Client: The target is an IS200/IS605 family transposase from Hymenobacter: MSHVFQSLWVHVTWATKNRQPWLTAKLKPLVFNQIRHIAEKDNIHLDFLNGIYDHVHCLLSLRTTDRLDLVMQQLKGKSAHWVNEQKLTDFTFGWQNGYGAFSVSPSHVERVRNYIRNQEKHHQKQDYWQEMEMLEKMARVS

The starting nanobody is: QVQLVESGGGLVQPGRSLRLSCAASGYTISKYFTAWYRQAPGKQRELVASIAKDGLIYYADSVKGRFTISRDNGKNTVYLQMNSLKPEDTAVYYCNVGGPKYWGQGTQVTVSS

Structure prediction before any mutation:
């Protein structure tokens, strides 16, 4: 078998349309269950998923053949479509266009996983845009 | 008019089983998202289990492996089989169909020694 060693980790995040607080206690577990289901069906290795009322964080492990833009299209597009097809809301559910994506060194994977796990605590004091600004400064990507 | 009637609740000892039923009239239950929620005193209503139109099933972590959701289309009924009941399962259980639209009146489940 191949001897390719790879560790391609990405921390991605995205918001609900206009940062609406749609990921309620009633809706969030259904949306997240569907995102995990989409990842499984589309062979996307989703290591960790969490979020709060207006945004989502995922830790992804990418294969060398994965295109991140296609991965994000599948996770966001298919999940929003499913929510609307199931009529889980009395409004049209959607995600905000765009996403943040930040590479994660192998030595930092557990630290990032814990950051994602503790989302409720982190957002007691900062909102999504403050968090995005912090992550962009740390990653220094454009 | 759409009606949902929950039944099957009661008082049971820990470790025992109950089967909740939600009978629907006024529409075909298999064509809609269906869920069981529960609400304990002083707590917010929480999702327990659901079955989507496409068959995708969800269970809350607190009940996974103990509870089973199912549909019987011939009887237009959704069920929640609750095994190995614990005191923390004590709550009013509500049937929900069609997302935010239709709720039953609830059935009390009490697990107490």
């Amino acid at each position: 078998m191949s001897h390719v060693f790879q560790s391609l980790w990405v921390h991605v995040t995205w918001a609900t349309k206009n940062r609406q607080p749609w990921l309620t206690a009633k809706l969030k577990p259904l949306v997240f269950n569907q995102i995990r289901h989409i990842a499984e069906k589309d062979n996307i290795h989703l290591d960790f998923l969490n979020g709060i009322y207006d945004h989502v964080h995922c830790l992804l492990s990418l294969r060398t053949t994965d295109r991140l833009d296609l991965v994000m299209q599948q996770l966001k597009g298919k999940s929003a479509h499913w929510v609307n097809e199931q009529k889980l809301t009395d409004f049209t559910f959607g995600w905000q266009n765009g996403y943040g994506a930040f590479s994660v060194s192998p030595s930092h994977v557990e630290r990032v996983r814990n950051y994602i796990r503790n989302q409720e605590k982190h957002h007691q004091k900062q909102d999504y845009w403050q968090e995005m600004e912090m992550l962009e400064k740390m990653a220094r990507v454009s | 008019q759409v009606q949902l009637v929950e039944s099957g609740g009661g008082l049971v000892q820990p470790g025992r089983s109950l089967r909740l039923s939600c009978a629907a009239s006024g529409y075909t239950i298999s064509k809609y998202f269906t869920a069981w929620y529960r609400q304990a005193p002083g707590k917010q209503r929480e999702l327990v289990a659901s079955i989507a139109k496409d068959g995708l099933i969800y269970y809350a972590d607190s009940v996974k492996g103990r509870f089973t959701i199912s549909r019987d289309n011939g009887k237009n009924t959704v069920y929640l089989q609750m095994n190995s009941l614990k005191p923390e399962d004590t709550a009013v259980y509500y049937c929900n169909v069609g997302g935010p639209k239709y709720w039953g009146q609830g059935t009390q489940v009490t697990v107490s020694s």

Consultant: All structures and binding outcomes here are computed predictions, not measurements.

Client: Numbering sequentially along each chain, would you label the nanobody mutations K53R, L56Q and G99M beneficial, detrimental or neutral?

Consultant: Strongly detrimental, as predicted. In CDR2, K53 forms a salt bridge with target E85 and contacts Q86, while L56 packs against target Q34, H37 and W82. G99 in CDR3 only grazes the target. Polar glutamine may suit the aromatic patch poorly, but the variant has no reliable pose to check.

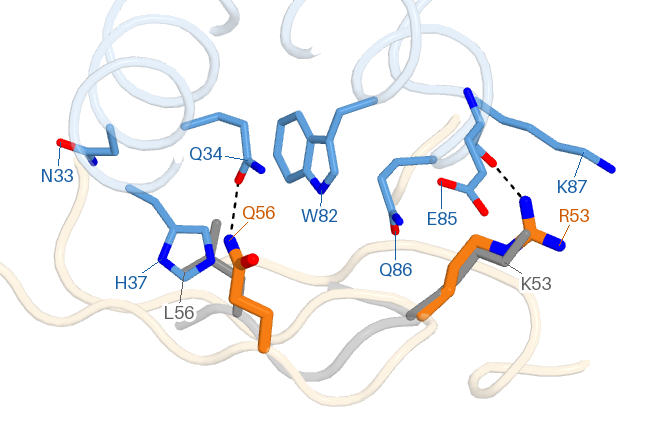
L56Q and K53R near target H37, W82, E85 and Q86, with old side chains gray, new ones orange and target residues blue. In every panel, a dashed line is a polar contact in that particular model; a bond that most other predictions lack is treated as absent in the text.

Client: What is the predicted effect of T34S, D54N and L56N?

Consultant: Decline, and a steep one, with no dependable pose. The binder's T34 has no steady contact, but D54 hydrogen-bonds to target W82. Losing that charge or the neighbouring leucine could be responsible.

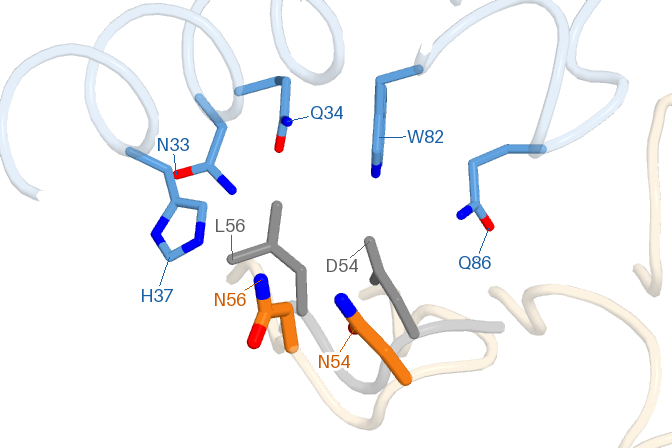
L56N and D54N overlaid on the parent pose, near target H37 and W82.

Client: Summarise what K53H, D54N and G99I mean for binding.

Consultant: Greatly reduced predicted binding, with the placement uncertain. Histidine is shorter than lysine and mostly uncharged, so it is unlikely to keep the bridge to target E85, though the other mutations may matter too.

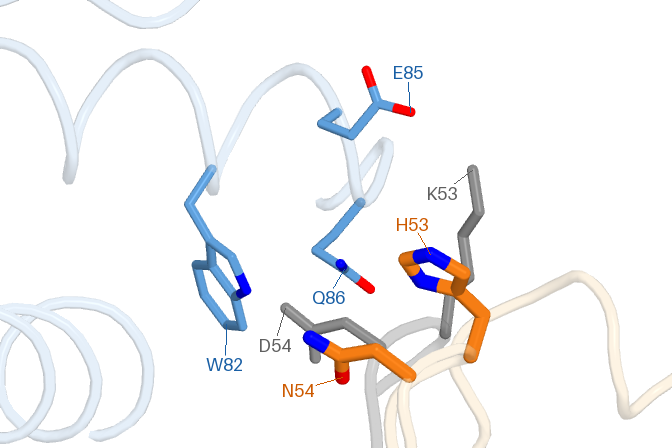
K53H and D54N overlaid on the parent pose, near target W82, E85 and Q86.

Client: Which label fits G98W with K101R?

Consultant: Detrimental, the prediction says. In CDR3, tryptophan only brushes target K87, as glycine does. R101 gains a salt bridge with target D90, where lysine has no steady partner. These contacts don't explain the loss.

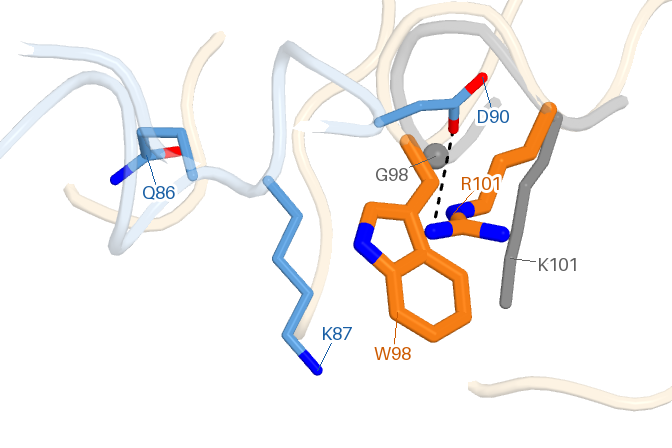
G98W and K101R near target Q86, K87 and D90.

Client: A verdict on S50D, K53D and D54M?

Consultant: Decline, predicted to be severe, and no trustworthy pose emerges. Plausibly, D53 repels target E85 and D50 brings charge too near the nonpolar target L30. Methionine also cannot replicate D54's hydrogen bond well.

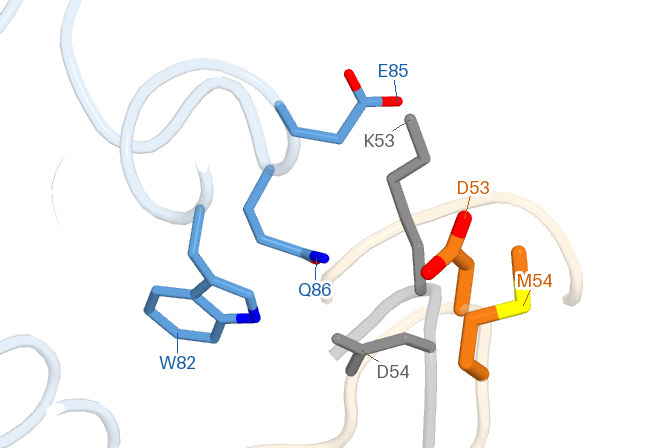
K53D and D54M overlaid on the parent pose, near target W82, E85 and Q86.

Client: How would you sum up P100L with K101R?

Consultant: Enhanced predicted binding, making this the parent sequence. P100 rests on target T89, whereas L100 packs against target K26 and L27 and forms a backbone-to-backbone hydrogen bond with L88. Leucine has the backbone NH that proline lacks, which may help. R101 hydrogen-bonds to the backbone of target K87 and T89, and framework Y37 and R45 gain contacts with target K26. In exchange, D54 and L56 let go of target W82, and L56 also leaves Q34.

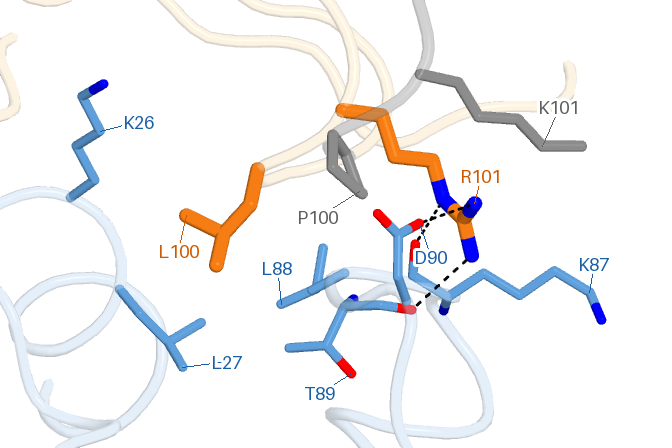
P100L and K101R near target K26, L27, K87, L88 and T89.

Client: Are A52T, K53A and G98W beneficial, detrimental or neutral?

Consultant: Markedly detrimental in the model, with no credible pose. In the new parent sequence, K53 hydrogen-bonds to the backbone of target E85 and contacts Q86, while A52 and G98 only skim the target. Shortening one side chain and enlarging the others may spoil the fit.

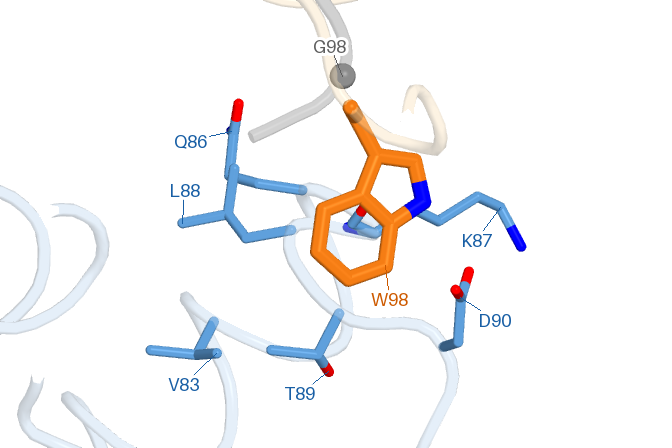
G98W overlaid on the parent pose, near target Q86, K87 and L88.

Client: Describe K53S, Y58Q and G98A.

Consultant: Decline, a large predicted one, leaving the pose unresolved. Y58 in CDR2 lies against N33 on a target helix. Glutamine lacks that flat ring, but its effect can't be separated from the others.

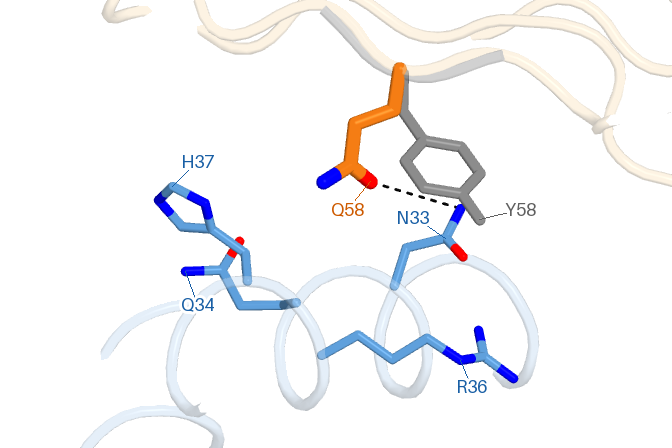
Y58Q near target N33, Q34, R36 and H37.

Client: What is the upshot of D54H, L56I and Y58I?

Consultant: Much weaker predicted binding, without a convincing pose. D54 now hardly reaches target Q86, but L56 packs on target H37 and Y58 on N33. Isoleucine is nonpolar too, so shape may matter along this helix.

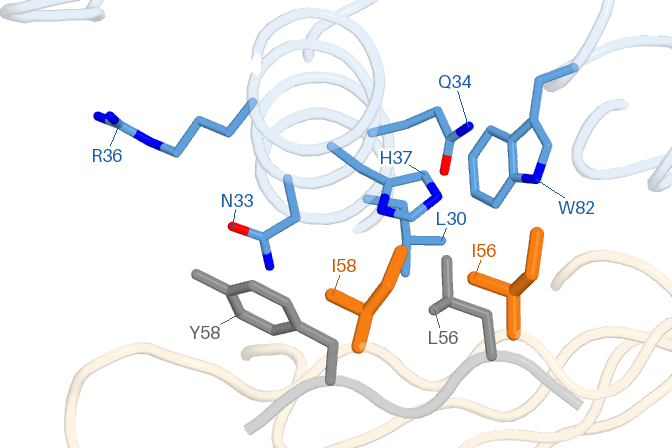
Y58I and L56I near target N33, H37 and W82.

Client: Your label for A52S, K53H and G98L?

Consultant: Heavily detrimental, by prediction. K53's hydrogen bond to the target E85 backbone is at stake, and the small residues beside target W82 and K87 grow. With no reliable pose, the cause stays open.

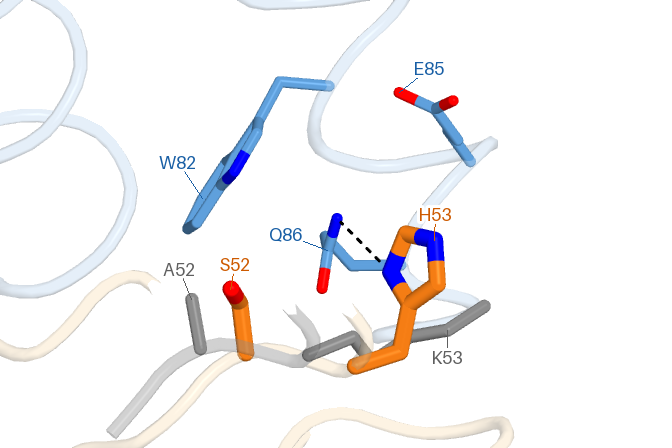
K53H and A52S near target W82, E85 and Q86.

Client: And a word for A52M with G98N?

Consultant: Decline, computed to be sharp, with the binder's placement in doubt. A52 lightly touches target W82 and Q86, and G98 target K87 and L88. Longer side chains may crowd these spots, or the loop may miss glycine's flexibility.

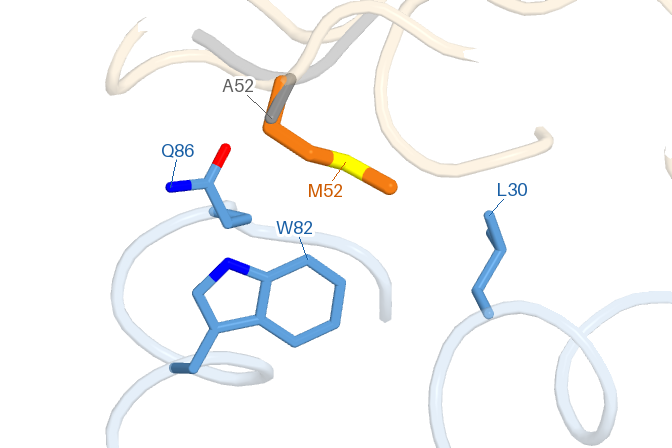
A52M near target L30, W82 and Q86.

Client: Summarise F33L with A52V.

Consultant: Essentially unaltered predicted binding, so the parent sequence stays. In CDR1, F33 packs against target L30, W82 and L88. Leucine keeps L30 and L88, while V52 takes up W82. The binder's Y32 gains packing on target Q86 and K87, and L100 on L30, but K53 loses its E85 bond and Q86 packing, and L100 its L88 bond. The trades seem to cancel.

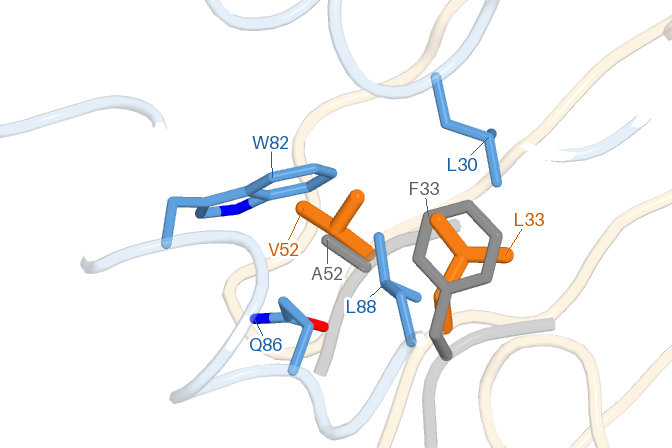
F33L and A52V near target L30, W82, Q86 and L88.

Client: How do you label F33N with Y58W?

Consultant: Predicted to be very detrimental, with no settled pose. Asparagine probably suits the hydrophobic patch of target L30, W82 and L88 poorly, and tryptophan may be too bulky against target N33.

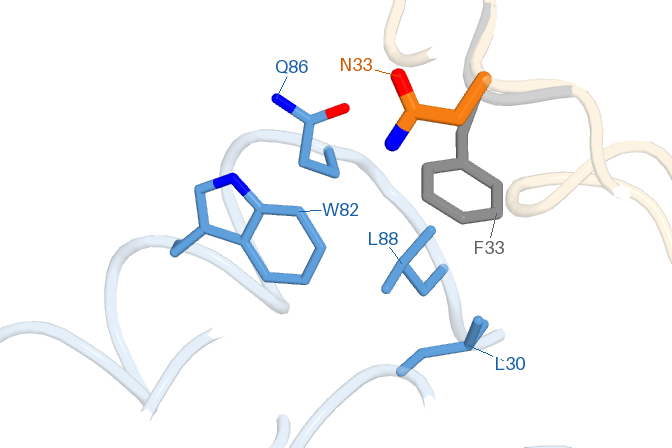
F33N overlaid on the parent pose, near target L30, W82 and L88.

Client: A single word for L56M, G99N and R101G?

Consultant: Decline, a major one in the model, and the pose is unreliable. Glycine removes the arginine side chain beside target K87 and T89. The other mutations alter packing on target H37 and add bulk near L30 and L88, so any could contribute.

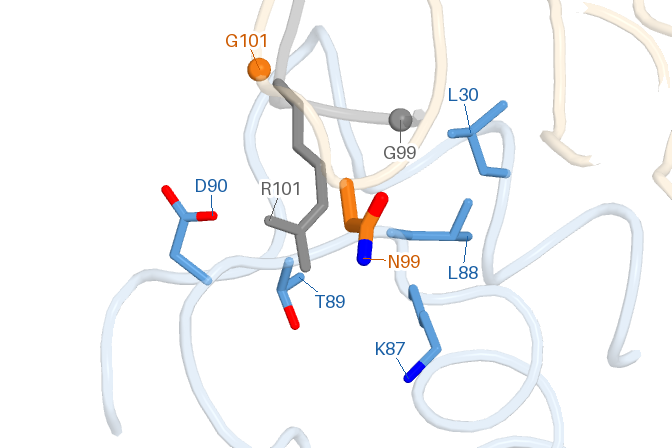
G99N and R101G overlaid on the parent pose, near target L30, K87, L88 and T89.

Client: Sum up K53Q, G98Y and G99S.

Consultant: Sharply reduced predicted binding, with no clear placement. Besides removing K53's charge, this replaces both glycines that skim target L88, possibly restricting how CDR3 bends.

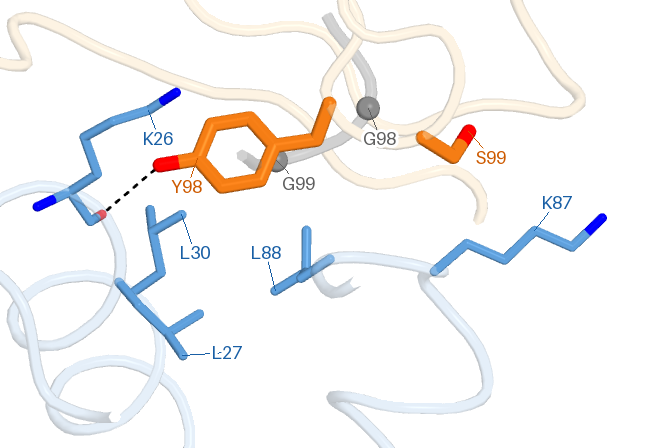
G98Y and G99S near target L30, K87 and L88.

Client: Beneficial, detrimental or neutral for F33L, K53A and G98W?

Consultant: Beneficial, as predicted, and it becomes the parent sequence. The pose shifts. L33 keeps phenylalanine's packing on target L30, W82 and L88, and adds packing and a backbone hydrogen bond with Q86. A53 gives up lysine's bonds, while W98 now packs on target K87. The binder's Y32 settles against target Q86 and K87, and N96 hydrogen-bonds to K26. R45 and L100 stop packing on K26, which also ends R45's like-charge encounter with it.

K53A and G98W fare badly alongside A52T, and F33L with A52V is neutral, so the gain appears to depend on the combination.

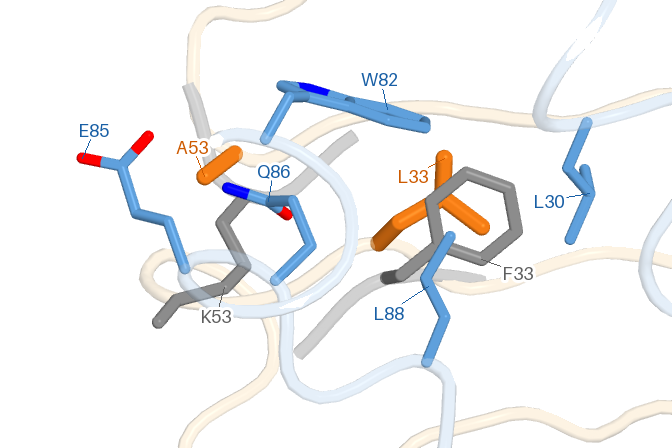
F33L and K53A near target L30, W82, E85, Q86 and L88.

Client: Which design comes out best overall?

Consultant: This one, carrying F33L, K53A, G98W, P100L and K101R. It is predicted to bind far better than the start, with a confidently modelled interface: QVQLVESGGGLVQPGRSLRLSCAASGYTISKYLTAWYRQAPGKQRELVASIAADGLIYYADSVKGRFTISRDNGKNTVYLQMNSLKPEDTAVYYCNVWGLRYWGQGTQVTVSS

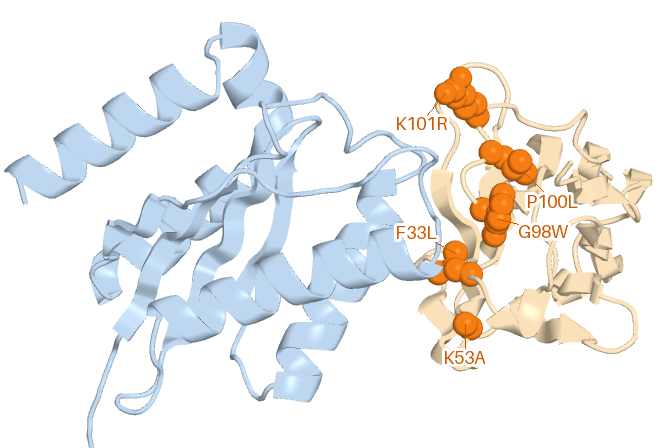
The whole final complex, with the target pale blue, the binder pale orange and side chains that differ from the start as orange spheres.

Client: What does this target want from a binder?

Consultant: The predictions favor a hydrophobic residue at binder position 33 against target L30, W82 and L88, supported by L47 on target P29 and L30, and V97 on L88. Along the target's K87 to D90 loop, they favor aromatic Y32 and W98 on K87, G99 bonding backbone to backbone with K87, and positively charged R101 pairing with D90. Target K26 takes hydrogen bonds from Y37, N96 and the L100 backbone, plus packing from W103. L56 and Y58 cover target H37 and N33.

They argue against a polar residue at binder position 33 and against replacing L56, Y58 or G99, though those changes only appear alongside others. Alanine at 53 and tryptophan at 98 are favored only in company with L33.